Target, bacterial 50S ribosomal protein L30: MAVKKKTEYPKIKIKLVKSLIGRSDRQQATVKGLGLRKINSEVIREKRPEILGMIRKIEFMLQVEEVGNDQSK

Starting antibody Fv: VH: EVQLLESGGGLVQPGGSLRLSCAASGFNFSNNMMSWVRQAPGKGLEWVSAIRASGGNTYYADSVKGRFTISRDNSKNTLYLQMNSLRAEDTAVYYCAKESATGYGFEFWGQGTLVTVSS VL: DIVMTQSPDSLAVSLGERATINCKSSQSLEYYDEDMHPLAWYQQKPGQPPKLLIYWGSDRASGVPDRFSGSGSGTDFTLTISSLQAEDVAVYYCQQGDESSTTFGQGTKVEIK

The predicted pose of the binder on its target:
Amino acid sequence: MAVKKKTEYPKIKIKLVKSLIGRSDRQQATVKGLGLRKINSEVIREKRPEILGMIRKIEFMLQVEEVGNDQSK
Amino acid sequence: EVQLLESGGGLVQPGGSLRLSCAASGFNFSNNMMSWVRQAPGKGLEWVSAIRASGGNTYYADSVKGRFTISRDNSKNTLYLQMNSLRAEDTAVYYCAKESATGYGFEFWGQGTLVTVSS
Amino acid sequence: DIVMTQSPDSLAVSLGERATINCKSSQSLEYYDEDMHPLAWYQQKPGQPPKLLIYWGSDRASGVPDRFSGSGSGTDFTLTISSLQAEDVAVYYCQQGDESSTTFGQGTKVEIK
């Protein structure tokens, strides 16, 4: 079944706040799949269901906020 | 520590207006979606309105559309609810709430401010 | 709008016994991940604001005792208190919502028998 339809997804800022050292291969792959590289790196992503699913898997390693208008660069 | 402090509640006659404020601290207010949730005395919770971090997108429950306006001043870390054309059924405690960035819960709530609409 | 219906309206449970609260949505609440549902549970004690207990259908919020668990999928969701404590006397609400539309159940009052 399809995810609930939306006309627009808000952007979220995702920051890696814990080291990759000692994490499982799956956790490291999820971090990389989000586009994060090392501690304190940040990415801006659309708040899509698949992104939220990845965030949930490694939520303890992340800090997530909405993006204000001037932070989408 | 996250704190949300509502103010501006009081007694008002039907058809009147009130403006609620919510002072926020302990988090990056300008990067977080905010909501108002109300609770009539002895009744359940009812979501009222929400506003995106940027202030560009606002959402309202059908029961308040056209009468209430949510706004925010990110430079003052303050959320507002302008309530016009008040009715007796608007009598409630109004809570300011911080939504999760993932959108599945209200993580933090203020203590609420009472609005009473009565002749 | 999605209507959230809780049952029962009130529940009396002996200390240390299991309390079970049901929440039914008028539409399926599914995401890509079967275990991730846009559904939350709140506890509200008299004179206090609500407190988030469970989000994404089954994930406990920080500081919430492990006697609280959430389960369910589709339209049927459950909050379970495995061993009721005196401090668990409260009204419990389920809530569905994405960022633009949010509704709560009517609440379930839990009391000590």
């Amino acid at each position: 079944m399809a995810v609930k339809k939306k006309t627009e997804y808000p952007k979220i800022k995702i920051k890696l706040v814990k080291s990759l050292i000692g994490r499982s291969d799956r956790q490291q792959a999820t971090v990389k799949g989000l586009g994060l590289r090392k501690i304190n790196s940040e990415v801006i992503r659309e708040k899509r269901p698949e992104i939220l699913g990845m965030i949930r898997k490694i939520e303890f390693m992340l800090q997530v906020e909405e993006v204000g208008n001037d932070q989408s660069k | 520590e996250v704190q949300l402090l509502e103010s501006g509640g009081g007694l008002v006659q039907p058809g009147g207006s009130l403006r609620l404020s919510c002072a926020a601290s302990g988090f990056n207010f300008s990067n977080n979606m905010m909501s108002w949730v109300r609770q009539a005395p002895g009744k359940g919770l009812e979501w009222v309105s929400a506003i995106r971090a940027s202030g560009g997108n606002t959402y309202y429950a059908d029961s308040v559309k056209g009468r209430f306006t949510i706004s925010r001043d990110n430079s003052k870390n303050t959320l507002y609810l302008q309530m016009n054309s008040l009715r007796a059924e608007d009598t409630a405690v109004y809570y300011c709430a911080k939504e999760s960035a993932t959108g599945y819960g209200f993580e933090f709530w203020g203590q609420g401010t009472l609005v009473t609409v009565s002749s | 709008d999605i209507v959230m219906t809780q049952s029962p309206d009130s529940l009396a449970v002996s200390l240390g016994e299991r309390a079970t609260i049901n929440c039914k949505s008028s539409q399926s609440l599914e995401y890509y991940d079967e275990d991730m549902h846009p559904l939350a549970w709140y506890q509200q004690k008299p004179g206090q604001p609500p407190k988030l207990l469970i989000y994404w259908g089954s994930d406990r919020a920080s500081g919430v005792p492990d006697r609280f668990s959430g389960s369910g999928s589709g339209t049927d969701f459950t909050l379970t208190i495995s061993s009721l404590q005196a401090e668990d006397v409260a009204v419990y609400y389920c809530q569905q919502g994405d960022e633009s539309s949010t509704t709560f159940g009517q609440g379930t009052k839990v009391e000590i028998k």

The site spanned a helical face of L30 (P49, E50, L52, G53, I55, R56, E59), strand residues including V64, E65 and E66, and loop residues including P10 and K47. At the start, the light chain lay mainly against the helical face and the heavy chain against the strand. Antibody residues are prefixed H: or L: and numbered sequentially along each chain; unprefixed residues are the target's. All structures and outcomes here were computed, and binding was never measured.

## Mutant 1: L:Y32T/L:D59W/L:D98F

L:Y32T/L:D59W/L:D98F was predicted to be damaging relative to the starting design. L:Y32 in CDR-L1 had rested on P49 and E50, while L:D59 in CDR-L2 and L:D98 in CDR-L3 had formed salt bridges with R56 and K4. Aromatic replacements cannot supply that charge pairing, but the mutant could not be placed reliably and no single cause emerged.

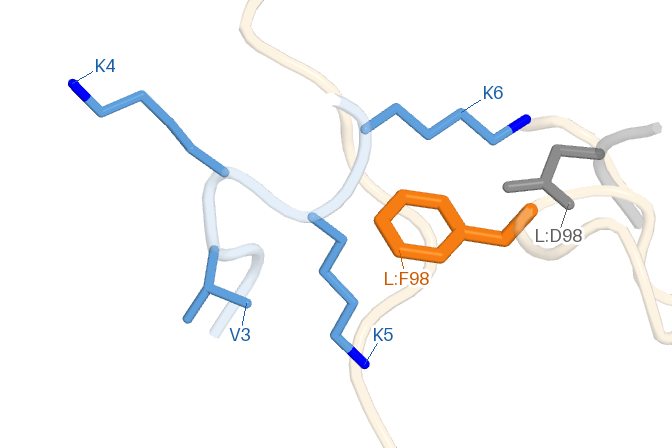
L:D98F near V3, K4, K5 and K6, with the old side chain gray, the new one orange and target residues blue. Dashes in these pictures mark polar contacts in a single prediction; the discussion ignores those that don't recur across predictions.

## Mutant 2: L:Y32W/L:Y55A

L:Y32W/L:Y55A was predicted to weaken binding severely. The framework residue L:Y55 had packed against E59 and hydrogen-bonded to it, and alanine lacks both the ring and the hydroxyl. Tryptophan also added bulk where L:Y32 had met P49 and E50. The binding geometry was too uncertain to separate these effects.

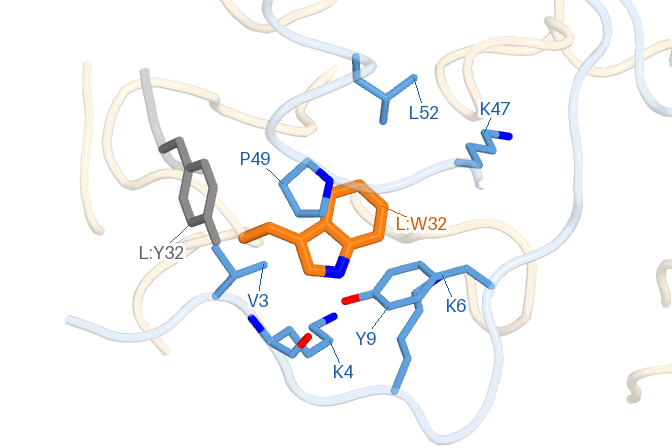
L:Y32W laid onto the earlier design's pose, with K47, P49 and L52 among the target residues drawn.

## Mutant 3: H:R52H

On its own, H:R52H was predicted to be harmful. The CDR-H2 arginine had packed on P10 and formed a salt bridge with E66, whereas the shorter, mostly neutral histidine made no lasting contact. Neighboring H:A53 also lost hold of E66, and new contacts elsewhere, including H:T102 with E59, apparently did not compensate.

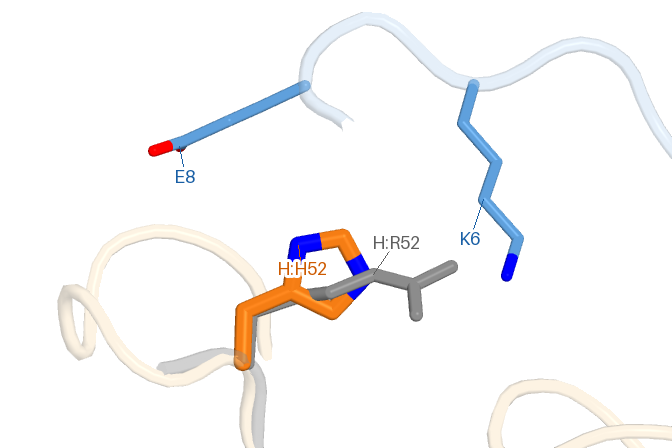
H:R52H with K6 and E8, the old binder laid onto the new pose.

## Mutant 4: H:R52T

H:R52T was predicted to be highly damaging. No dependable model of the complex resulted. Like histidine, threonine probably lacked the reach and charge to span P10 and E66.

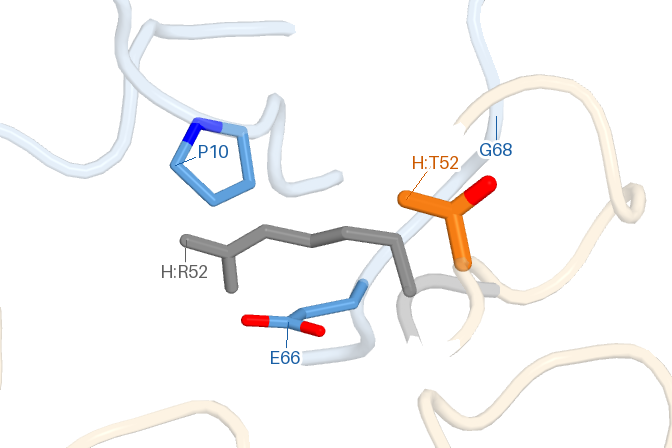
H:R52T near P10, E66 and G68.

## Mutant 5: H:R52S/H:Y104F/L:D59E

A large loss of binding was predicted for H:R52S/H:Y104F/L:D59E. H:Y104 in CDR-H3 had no stable contact to lose, and L:D59E kept the charge that had paired with R56. Removal of H:R52 was the likeliest cause given the single mutants, though the new pose was unresolved.

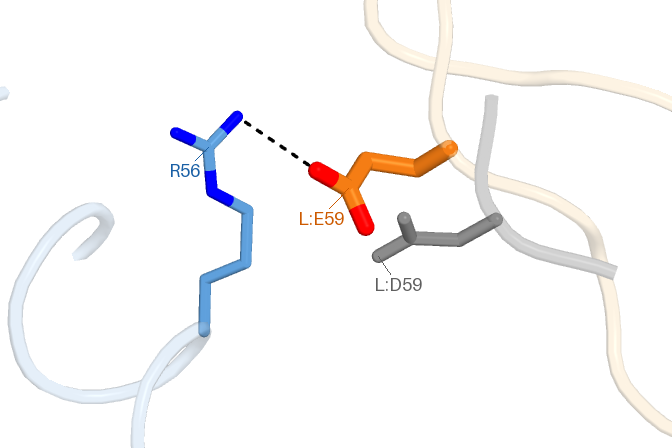
L:D59E beside R56.

## Mutant 6: H:A101I/L:Y32G

H:A101I/L:Y32G was predicted to be tolerated, and the starting design remained the running best. In CDR-H3, isoleucine kept alanine's backbone hydrogen bond to K47 and its packing on V64 and E65, and extended that packing to K47 and E66. Glycine at L:32 only grazed P49. A gain may have offset a loss, or neither change mattered much.

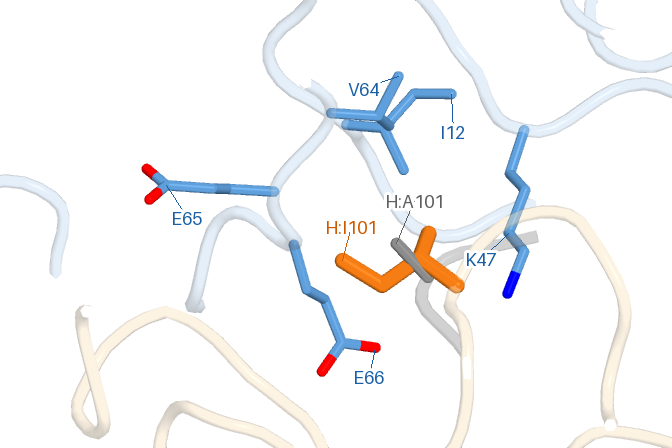
H:A101I among I12, K47, V64, E65 and E66.

## Mutant 7: H:Y104D/L:W56Q

H:Y104D/L:W56Q was predicted to be very harmful. L:W56 in CDR-L2 had lain against R56 and E59, offering a broad surface that glutamine cannot match. Aspartate added a charge at H:104, previously without steady contact. Either could have contributed, as the mutant's placement was unreliable.

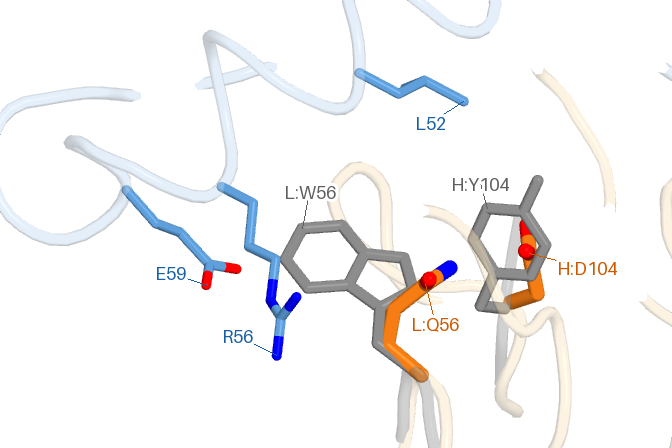
L:W56Q and H:Y104D laid onto the earlier design's pose, with L52, R56 and E59.

## Mutant 8: H:N28T/H:A101V

The prediction for H:N28T/H:A101V was harmless, with no gain to carry forward. H:28 in CDR-H1 only brushed E65 before and after. H:V101 retained alanine's contacts and also reached I12. As with isoleucine, there seemed to be room for a branched hydrophobic side chain, without evident benefit.

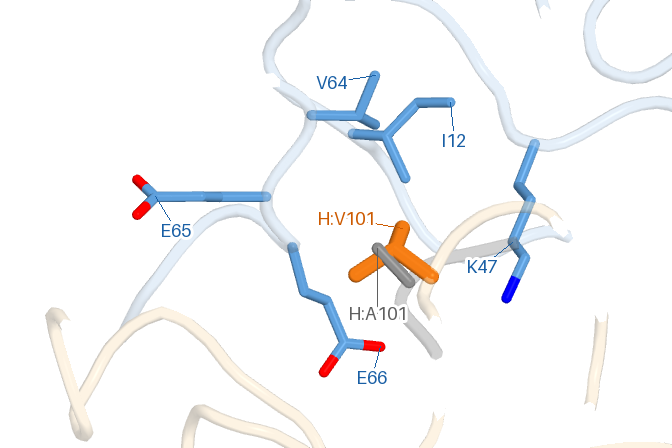
H:A101V among I12, K47, V64, E65 and E66.

## Mutant 9: L:E99Y

L:E99Y was predicted to weaken binding. The CDR-L3 glutamate had formed a salt bridge with K6, and tyrosine packed on P10 instead. In this lysine-rich region, a ring was probably a poor exchange for a negative charge.

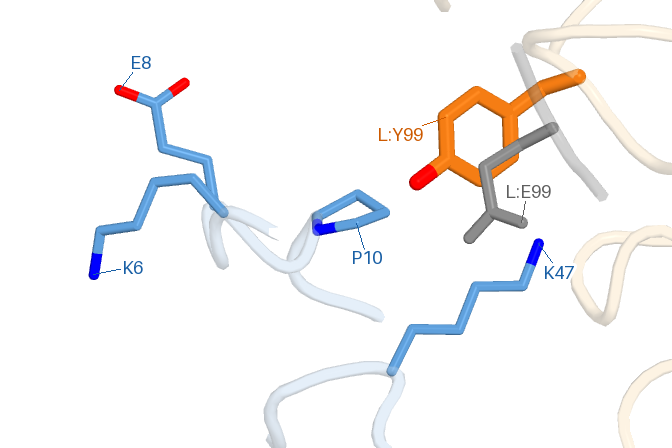
L:E99Y near K6, E8, P10 and K47.

## Mutant 10: H:N32W/L:E99V

H:N32W/L:E99V was predicted to be severely damaging. Valine again removed the acid that had paired with K6. H:N32 in CDR-H1 had only skimmed E65 and E66, and tryptophan may have crowded them, but no trustworthy pose was available to show it.

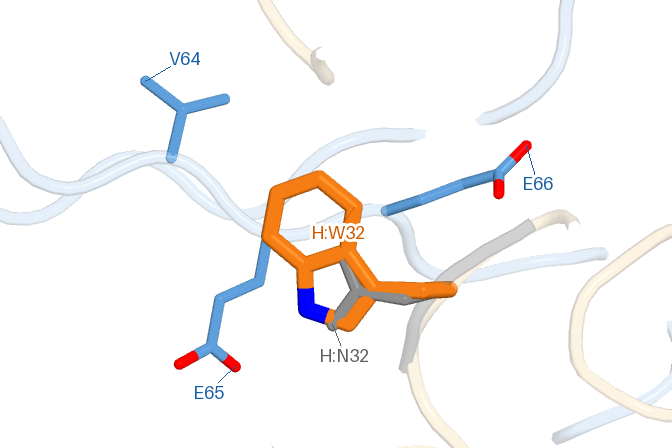
H:N32W near V64, E65 and E66.

## Mutant 11: H:N31R/H:Y104F/H:G105A

H:N31R/H:Y104F/H:G105A was predicted to be advantageous and became the running best. In CDR-H1, arginine replaced asparagine's hydrogen bond to E65 with salt bridges to E65 and D70, keeping the backbone bond to E66 despite approaching the like-charged K13. H:F104 packed on K47 and L52, where tyrosine had made no steady contact. H:105 stayed off the target. Both charge pairing and hydrophobic packing could have helped, and neither was isolated.

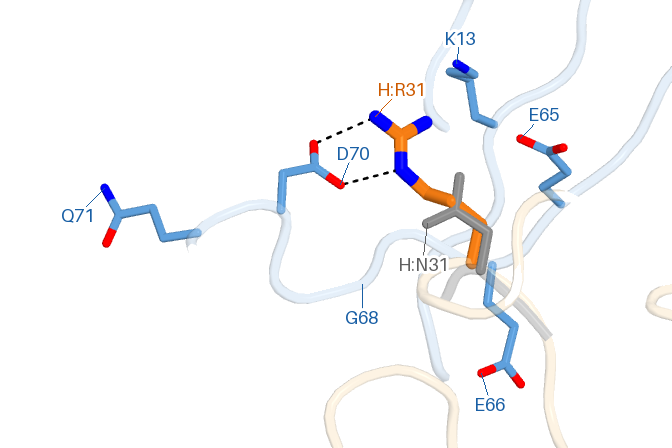
H:N31R with K13, E65, E66 and D70 among the target residues drawn.

## Mutant 12: L:E99D

Added to mutant 11, L:E99D was predicted to strengthen binding and was carried forward. In that background, L:E99 had packed on K47 and formed a salt bridge with it. Aspartate kept the bridge, lost the packing and lay near the like-charged E66. These contacts did not explain the gain, although the charge was preserved, unlike with tyrosine or valine.

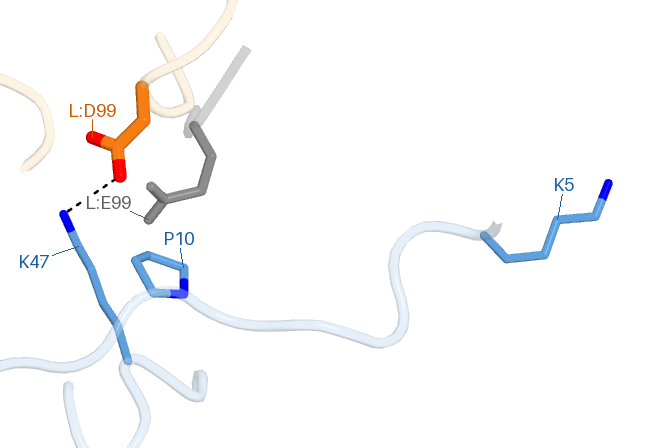
L:E99D near K5, P10 and K47.

## Mutant 13: H:G103R/L:P38R

H:G103R/L:P38R was predicted to be helpful, replacing mutant 12 as the running best. The CDR-H3 glycine had made no stable contact, whereas arginine formed a salt bridge with E59. H:T102 also gained a hydrogen bond to E59, and L:D59 no longer sat close to that like charge. L:38 in CDR-L1 remained off the target. Better pairing around E59 was a plausible explanation, though an indirect effect of L:P38R could not be excluded.

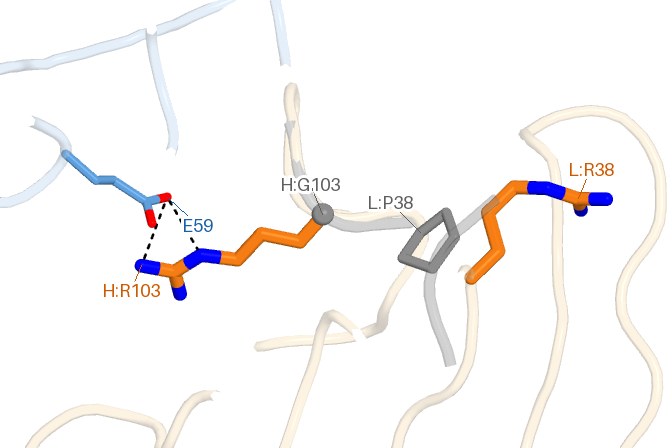
H:G103R and L:P38R, with E59.

## Mutant 14: H:A53H/L:D99W

Against mutant 13, H:A53H/L:D99W was predicted to be strongly harmful. H:A53 had packed on E66 and bonded to it through the backbone; histidine still engaged E66 and added contacts with V67 and the G68 backbone. L:W99 traded the K47 salt bridge for packing on P10. The resemblance to L:E99Y suggested that losing the acid contributed.

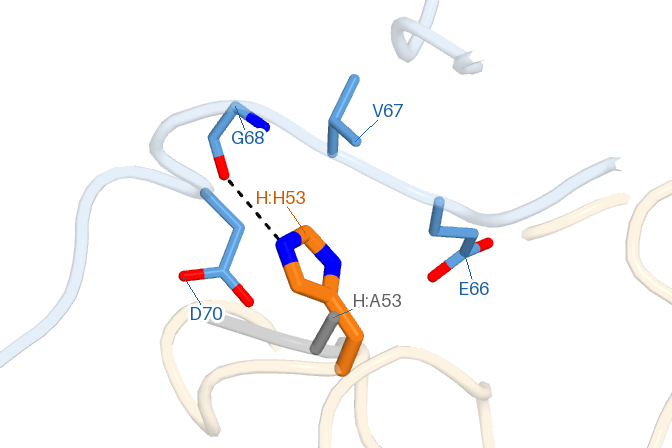
H:A53H near E66, V67, G68 and D70.

## Mutant 15: H:N28D/H:A53T/L:Y31R

Binding was predicted to weaken sharply with H:N28D/H:A53T/L:Y31R. Aspartate put a negative charge beside E65, which asparagine had scarcely touched. H:T53 still packed on E66 but lost the backbone hydrogen bond. In CDR-L1, L:Y31 had covered P49 and L52, and arginine, poorly suited to that nonpolar patch, did not engage the target. Each change could have cost something.

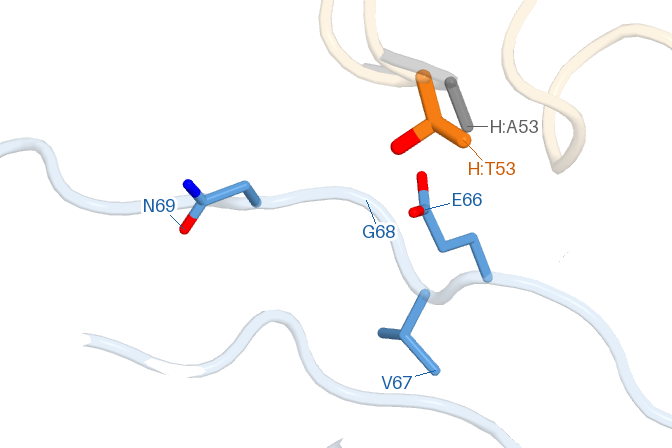
H:A53T near E66, V67, G68 and N69.

## Mutant 16: H:R103N/H:F104N/L:M36W

H:R103N/H:F104N/L:M36W was predicted to be very damaging. The short, neutral asparagines gave up the E59 salt bridge and the packing on K47 and L52, leaving only glancing contacts. L:M36 in CDR-L1 had fitted along L52, G53 and R56, whereas the more rigid tryptophan met only G53. L:Y55 also lost its bond to E59, so the penalty probably reflected losses across the helical face.

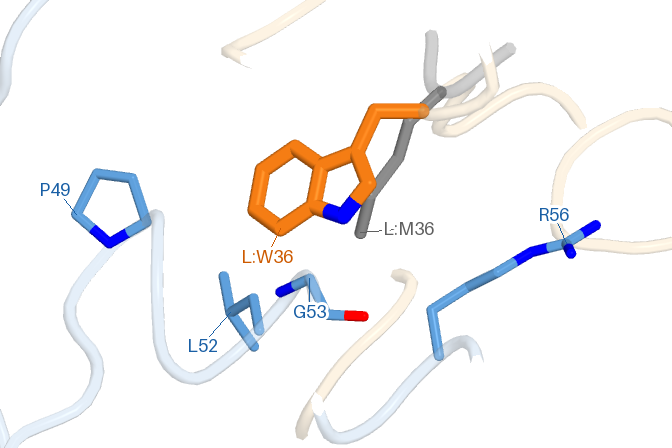
L:M36W near P49, L52, G53 and R56.

## Mutant 17: H:N28K/H:R31K/L:Y31I

H:N28K/H:R31K/L:Y31I was predicted to be tolerated without improving on the running best, and was not kept. H:K28 gained a salt bridge with E65. H:R31, which in the running best no longer showed its earlier salt bridges, had packed on E65 and bonded to the E66 backbone; lysine did both. L:I31 preserved tyrosine's packing on P49 and L52, suggesting that hydrophobic bulk mattered more there than a ring.

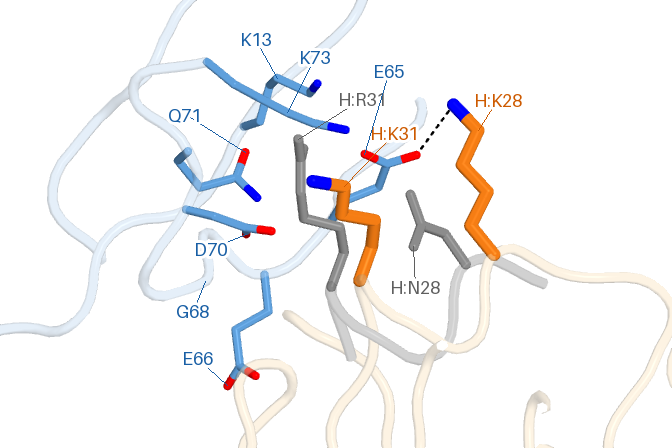
H:R31K and H:N28K, with K13, E65, E66 and D70 among the target residues drawn.

## Overall best

Mutant 13 was the best design, carrying H:N31R/H:G103R/H:Y104F/H:G105A/L:P38R/L:E99D. It was predicted to bind far better than the start, with a confidently modelled interface.

Final sequence: VH: EVQLLESGGGLVQPGGSLRLSCAASGFNFSRNMMSWVRQAPGKGLEWVSAIRASGGNTYYADSVKGRFTISRDNSKNTLYLQMNSLRAEDTAVYYCAKESATRFAFEFWGQGTLVTVSS VL: DIVMTQSPDSLAVSLGERATINCKSSQSLEYYDEDMHRLAWYQQKPGQPPKLLIYWGSDRASGVPDRFSGSGSGTDFTLTISSLQAEDVAVYYCQQGDDSSTTFGQGTKVEIK

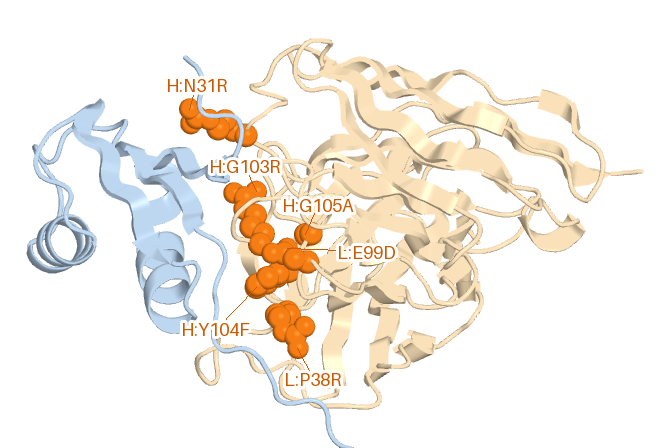
The final complex, with the target pale blue, the binder pale orange and side chains that differ from the start as orange spheres.

## What the predictions favored

The clearest preferences were for arginine at H:52, spanning P10 and E66, and an acid at L:99 facing the target's lysines, with aspartate preferred beside K47. Backbone hydrogen bonds from H:31 and H:A53 to E66, and from H:A101 to K47, held the heavy chain in place. Arginine or lysine suited H:31, and alanine, valine or isoleucine suited H:101.

On the helical face, the favored design covered P49 and L52 with hydrophobic side chains at L:Y31, L:M36, L:W56 and H:F104. It met E59 with H:R103, H:T102 and L:Y55, and R56 with L:D59. Support for these positions came from contacts and combined mutations, so their individual weights remained uncertain.

The predictions argued against shortening H:R52 or exchanging the L:99 acid for a hydrophobic residue. More tentatively, they disfavored an acid beside E65, larger residues at H:32, H:53 or L:36, and polar replacements over L52. Extra contacts alone did not reliably improve predicted binding.